User: The target is a phosphoribosyltransferase domain-containing protein.

Target sequence: MNKCVWCKREIITNFSISQLLTFTKIEPRVVCGTCALKFDTIKLDLCCPKCHRKQLDKSICQDCMNWQKIYPDYPFSHYALYSYDEFGKEWMERFKFTGDIRVAKMVADSLAKVISGYKAIDMIIPIPISKKSFARRGFNQTEILLKTAGVSFIQVLENKSIESNQASKNRRERLETVQPFSIKKEMKPKLCNKNVMIIDDVYTTGRTILFAVECVLAAGARNVKTLSLFR

Starting nanobody: QVQLVESGGGLVQPGGSLRLSCAASGRTSSSSFINWVRQPPGKGLEWVSGIFSHSGTKTYADSVEGRFTIIRDNDKKMVYLQMTSLKTEDTAVYYCAKGYNGGNIGTLTYEGQGTQVTVSS

Predicted starting complex, target first:
């Protein structure tokens, strides 16, 4: 019997006689309909067109207007699947802190479908995890999402930031955070003139993704798209 | 409108040093990625180096890495190219250019006359 990876309740599966007689590959469901509906899908008419911030119209949000002042020549475009609401935060806590990586299956098909809708992507690049976060968590959450979705990726970025030495907590220094990423030396030639997609789990202010975009553009990528699970 | 004006070129011996300047005329620190490109005699443009004005993120072509340093001064609205260990193949007209893609020279825009660098004995 199949149980929902989230609520652990049994999933009732009804197979038609035609499905059984046609030898069609039957994949077991791993998420019940109730839990699948808990994700708040972002509607394209009710979000910021630049970052998918959920809102009542299609206006450019204040965060994106501020980023446009900093990157006036960059045509920034970010796609997010779901609103980062209370369920999204609960899901992320279970995925990251509890380490229940099986819950990635709840979003894997949707993630793969969205990615497959992009034309001419040469490389898919996950945001790298910091050494501190890896020591605590034991895995890169974005890589697990991509693996579970059956999406090929290549790790191009390194996280070079030295964590925890923000003891002198300068608010100004935190707002002007230095570039935390670098390109792996051997990967730089492979980025030249490539169409690239950078993927993260959550987009909050956009700072992390935009720093990664800087690295990839500086290495010579032709076009950079960005995608996250939550916004 | 923002114009980028190059200066600092000259004649220098192999192994020498030179510092090129890129001045932004008008009121801009708004260009996100400032680049140096060069055109050797009888050849096409090639990208040399770039810097993001906001973050200071730098990148270099393999042929100049370790020898050239790109430097920003946002207060003076200047970008510099500090060249050391110059070689005869560095002889070119150098331009500064706006854009966001260091590896795709066709996306960069430049309007200045450039500055000539000649490396010879």
């Amino acid at each position: 019997m199949n149980k929902c990876v989230w609520c652990k309740r049994e999933i009732i599966t009804n197979f038609s006689i035609s499905q059984l007689l046609t030898f069609t590959k039957i994949e077991p469901r791993v998420v019940c309909g109730t839990c699948a509906l808990k994700f708040d899908t972002i509607k394209l008419d009710l979000c910021c067109p630049k970052c998918h911030r959920k809102q009542l119209d299609k206006s450019i949000c204040q965060d994106c207007m501020n980023w446009q002042k900093i990157y006036p020549d960059y045509p920034f475009s970010h796609y997010a699947l779901y609103s980062y609401d209370e369920f999204g935060k609960e899901w992320m806590e279970r995925f990251k802190f509890t380490g229940d990586i099986r819950v990635a299956k709840m979003v894997a098909d949707s993630l793969a479908k969205v990615i497959s809708g992009y034309k001419a992507i040469d490389m898919i690049i996950p945001i790298p995890i910091s050494k501190k976060s890896f020591a605590r968590r034991g895995f890169n959450q974005t890589e697990i999402l991509l693996k579970t979705a059956g999406v090929s990726f290549i790790q191009v970025l390194e996280n070079k930031s030295i964590e925890s030495n923000q003891a002198s907590k300068n608010r100004r220094e935190r707002l002007e955070t230095v570039q935390p990423f670098s390109i792996k030396k051997e990967m730089k030639p492979k980025l030249c003139n490539k169409n690239v997609m950078i993927i993260d789990d959550v987009y909050t202010t956009g700072r992390t993704i935009l720093f990664a975009v800087e690295c990839v553009l500086a290495a010579g990528a032709r076009n950079v798209k960005t995608l996250s699970l939550f916004r | 409108q923002v114009q980028l004006v190059e200066s600092g070129g000259g004649l220098v011996q192999p192994g020498g040093s030179l510092r090129l300047s890129c001045a932004a005329s008008g009121r801009t620190s708004s260009s996100s990625f400032i680049n140096w490109v060069r055109q050797p005699p009888g050849k096409g443009l090639e990208w040399v180096s770039g810097i993001f004005s906001h973050s200071g993120t730098k990148t270099y072509a393999d042929s100049v890495e370790g020898r050239f340093t790109i430097i920003r001064d946002n207060d003076k609205k200047m970008v510099y190219l500090q060249m050391t260990s110059l070689k005869t193949e560095d002889t070119a007209v150098y331009y500064c250019a706006k854009g966001y893609n260091g590896g795709n020279i066709g996306t960069l825009t430049y309007e200045g006359q450039g500055t000539q660098v000649t490396v010879s004995s």

Expert: All structures and binding outcomes here are computed predictions, not measurements.

User: The first step is G103->R in the binder, where glycine grazes target C192 and G220. What happens?

Expert: Predicted binding is reduced. Arginine rests against target A219 and G220, but may cost the binder loop useful flexibility. Glycine stays.

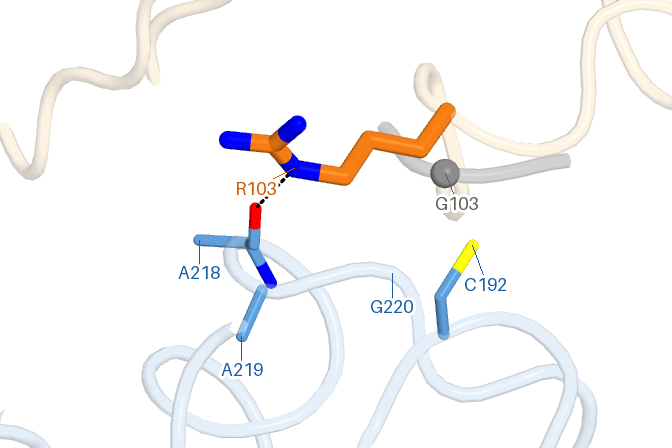
G103->R, with the old residue gray, the new one orange, and target C192, A219 and G220 blue. In every panel, a dashed line is a polar contact in that particular model; some don't hold up in repeat predictions, and the text doesn't count them.

User: What about S30->D + S31->A? S30 skims target K69, I70 and P72, and S31 skims P72 and D73.

Expert: Predicted binding is essentially unchanged, so neither is kept. D30 brushes only target P72 and A31 retains the light contacts, suggesting neither hydroxyl is essential.

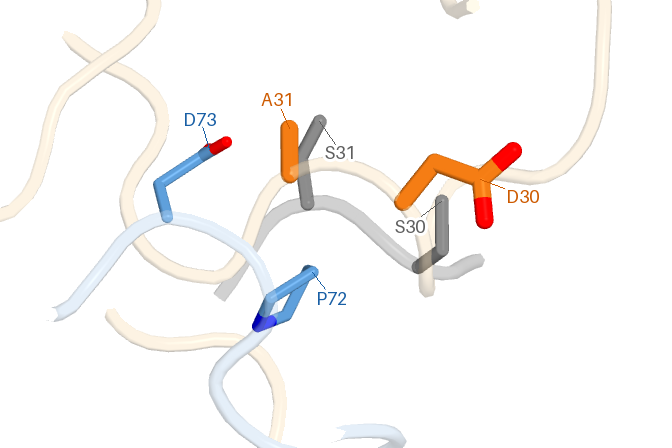
S30->D + S31->A near target P72 and D73.

User: And S30->I alone, at that same loose contact?

Expert: Predicted affinity is far lower, with no reliable bound arrangement. Since aspartate is tolerated in the paired substitution, this position may prefer a polar residue.

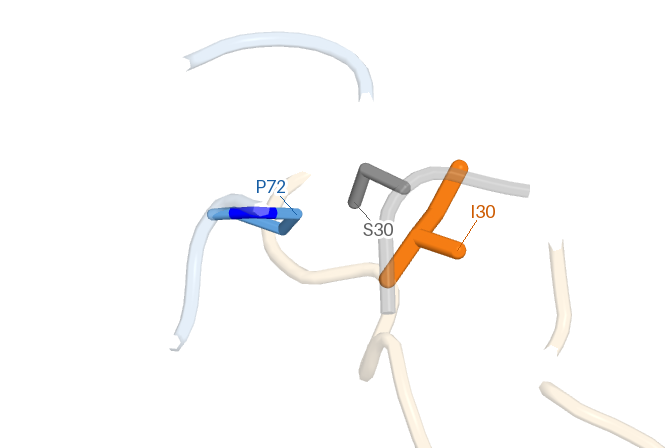
S30->I beside target P72.

User: Binder N104 lightly meets target N193 and R222. How does N104->D fare?

Expert: It is expected to be a much weaker binder. Its placement is uncertain, and although an acid near arginine looks plausible, the contacts leave the loss unexplained.

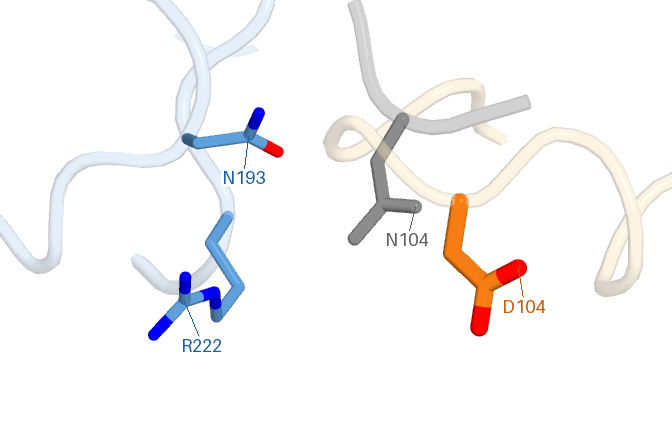
N104->D near target N193 and R222.

User: What does T28->P do, given that threonine has no lasting target contact?

Expert: It is predicted to diminish binding sharply, leaving no convincing complex. Proline restricts the backbone and may distort the first binding loop.

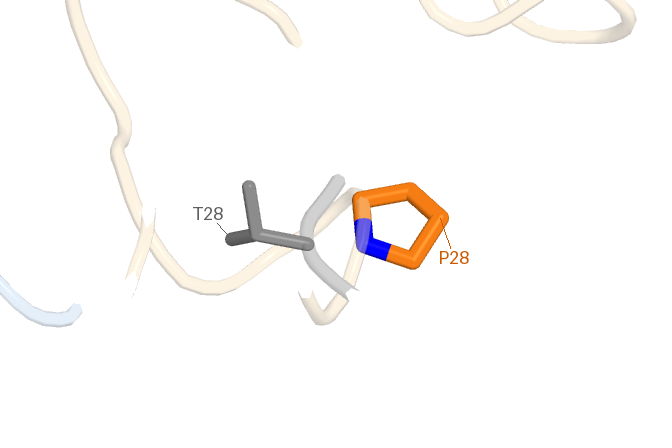
T28->P, overlaid on the earlier design's pose.

User: Next is N101->S + G103->E. N101 lies against target G220 and hydrogen-bonds to the A221 backbone, while G103 grazes C192 and G220.

Expert: Predicted affinity is lower, so the starting design stands. S101 preserves asparagine's contacts and E103 meets target A219. Binder F52 trades target A218 for Y71, and binder N104 gains target G220. Losing glycine may again matter, but the effects cannot be separated.

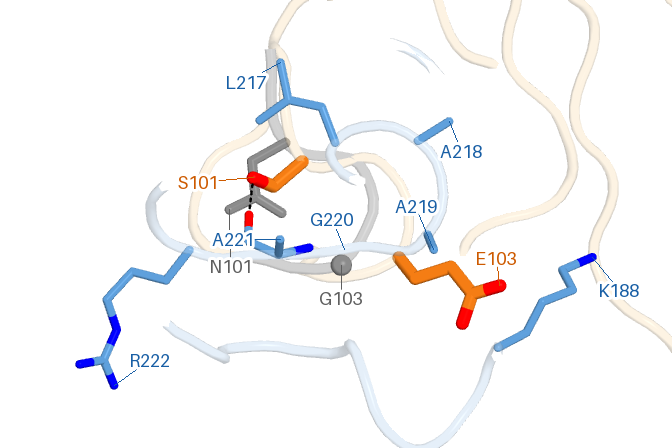
N101->S + G103->E by target A219, G220 and A221.

User: Binder S53 makes no consistent target contact. What about S53->L?

Expert: Predicted binding is improved, making this the best design so far. Leucine has no consistent contact either, so any benefit is presumably indirect, perhaps from steadying the loop carrying binder F52 and H54.

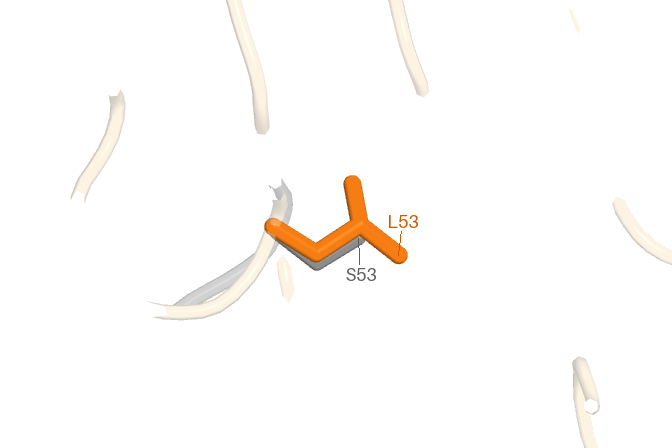
S53->L, with no target residue close enough to show.

User: Binder S55 sits against target F211 and hydrogen-bonds to E214. With L53 in place, what does S55->K do?

Expert: Predicted binding is greatly reduced, and no dependable pose emerges. Lysine could complement the glutamate's charge, but is probably too long for this spot.

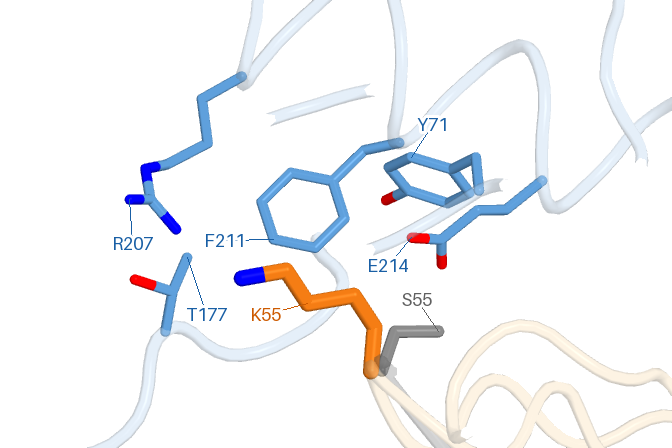
S55->K among target R207, F211 and E214.

User: How about S32->G, removing a side chain that touches target Y71?

Expert: This is expected to be a stronger binder, and G32 is kept. The pose shifts, and its backbone hydrogen-bonds to that of target I70, perhaps because glycine permits a closer approach. Binder S31, H54 and Y100 gain contacts with target I70, F211 and P75, respectively. Binder F33 and F52 leave target A218, and binder T57 loses its bond to target Q179.

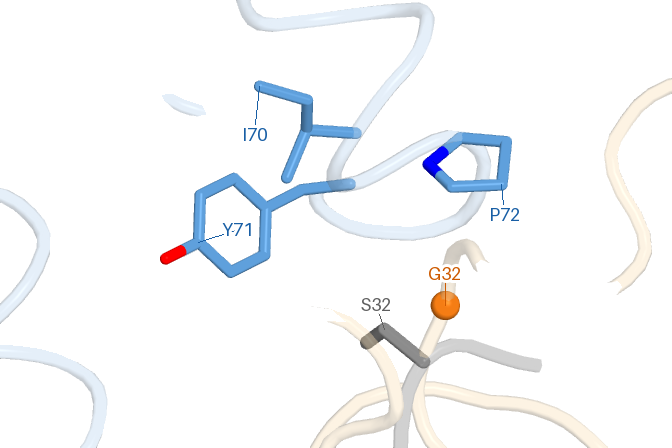
S32->G alongside target I70, Y71 and P72.

User: What if G103->R is tried on this design, where glycine only brushes target G220?

Expert: Predicted affinity is about the same, so G103 remains. Arginine lies against target G220, and its earlier penalty seems to depend on the surrounding pose.

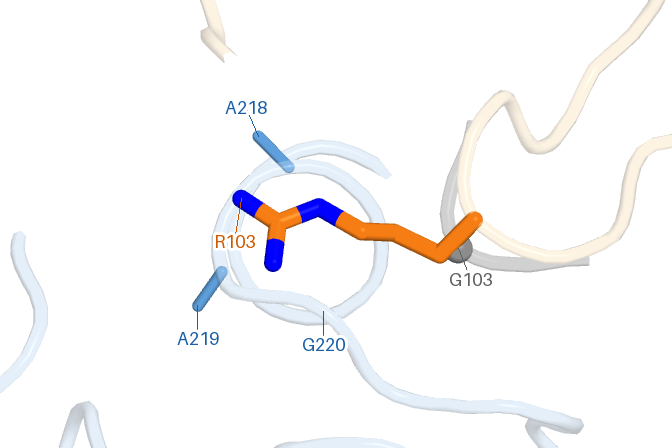
G103->R near target A218, A219 and G220.

User: The next step is S31->G + G102->V. S31 now rests on target I70, while G102 has no stable contact.

Expert: The pair is predicted to boost binding and joins the best design so far. G31 skims target K69, I70 and P72, and V102 skims L217 and G220. Hydrogen bonds return from binder T57 to target Q179, and from binder T59 and the Y60 backbone to target K188. Binder Y100 loses packing with target D73 and P75, as does binder N101 with target L217. The restored bonds may outweigh those losses, though neither substitution can be credited alone.

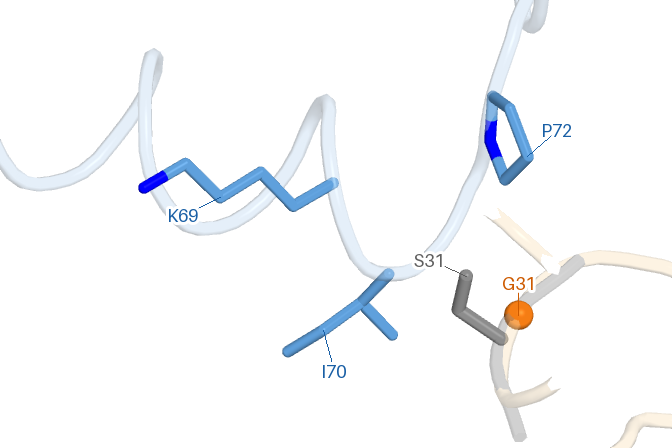
S31->G beside target K69, I70 and P72.

User: Binder H54 touches target I70 and F211. What comes of H54->F?

Expert: Predicted binding is about level, and histidine stays. Phenylalanine additionally reaches target W67 and T177, but binder Y60 loses its bond to target K188, possibly offsetting the extra packing.

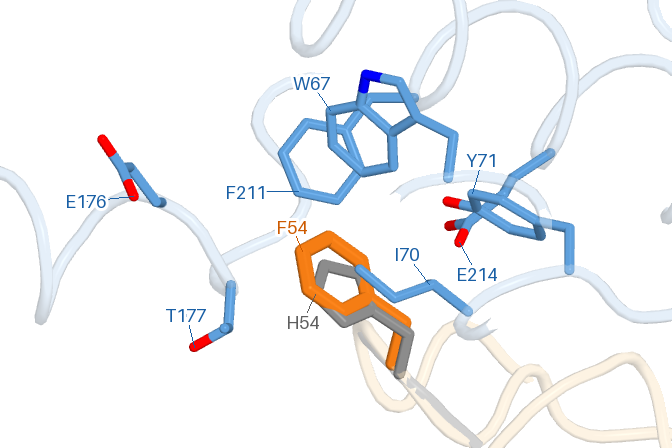
H54->F among target W67, I70, T177 and F211.

User: And S55->D, where serine still engages target F211 and E214?

Expert: Predicted affinity is much lower, without a trustworthy pose. Aspartate probably repels target E214. Together with lysine's result, this suggests a need for a small, neutral hydrogen-bond donor.

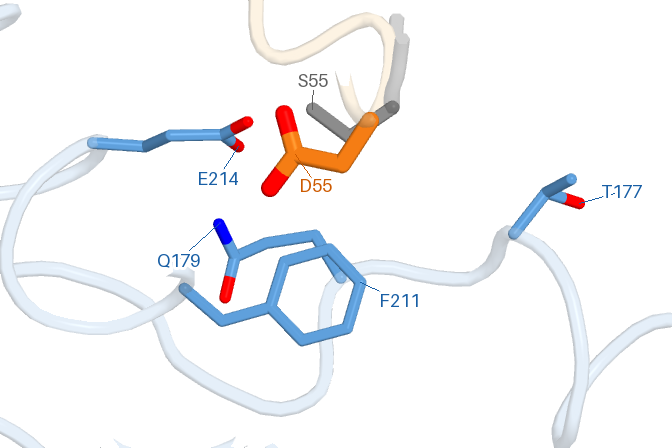
S55->D, overlaid on the earlier pose near target F211 and E214.

User: Binder N101 now leans on target R222. How does N101->Q do?

Expert: It is expected to be a weaker binder, so N101 remains. Glutamine keeps that contact and adds a hydrogen bond to the target R222 backbone, so the contacts do not explain the decline.

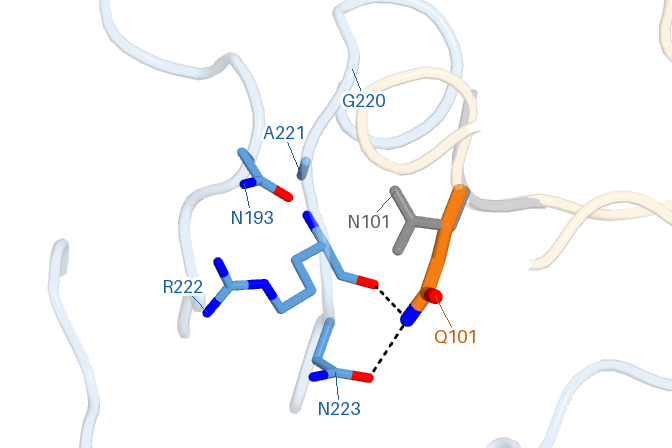
N101->Q near target G220, A221 and R222.

User: What about F52->A? The ring presses against target Y71, E214 and L217.

Expert: Predicted binding is severely reduced, and the binder cannot be placed with confidence. Alanine probably leaves a gap where the ring bridges target surfaces.

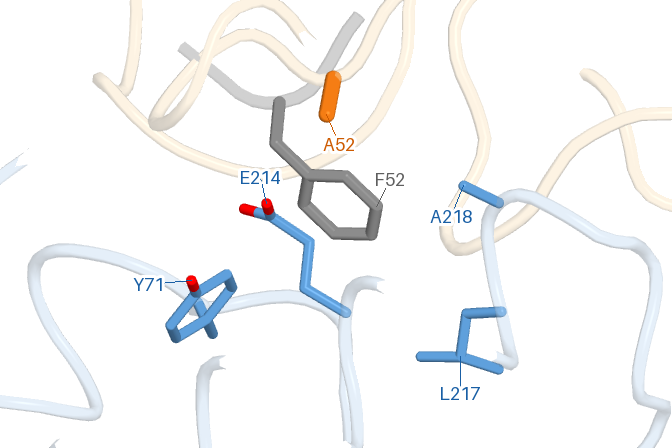
F52->A facing target Y71, E214 and L217.

User: Which design is best overall, and what does this target want?

Expert: The best carries S31->G + S32->G + S53->L + G102->V, with a confidently modelled interface and far higher predicted affinity than the start.

Its sequence: QVQLVESGGGLVQPGGSLRLSCAASGRTSSGGFINWVRQPPGKGLEWVSGIFLHSGTKTYADSVEGRFTIIRDNDKKMVYLQMTSLKTEDTAVYYCAKGYNVGNIGTLTYEGQGTQVTVSS

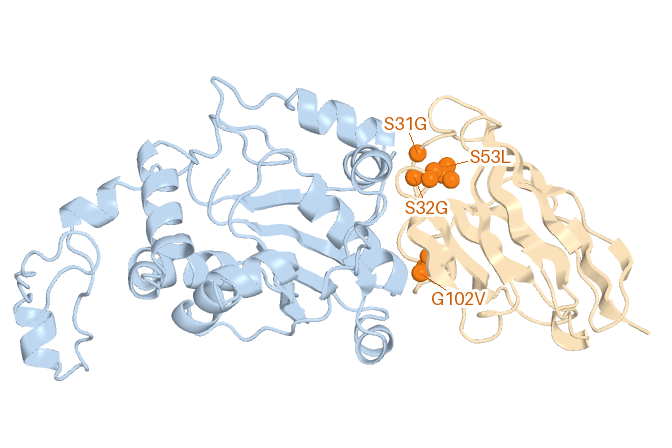
The final complex, with the target pale blue, the binder pale orange and changed side chains as orange spheres.

The predictions favor aromatic rings at binder F52 and Y100, both against target Y71 and L217, and histidine or phenylalanine at 54, against target I70 and F211. They favor small hydroxyl residues for hydrogen bonding: binder S55 to target E214, T57 to target Q179 and E214, and T59 to target K188, which the binder's Y60 backbone also engages.

Around these, they favor binder G32 against the target I70 backbone, N101 against target R222, and the binder's L53 and paired G31 and V102. They disfavor either charge at binder position 55, alanine at 52, proline at 28, isoleucine at 30, glutamine at 101 and aspartate at 104. Replacing G103 shows no benefit in the variants tried, and added contacts alone do not ensure higher predicted affinity.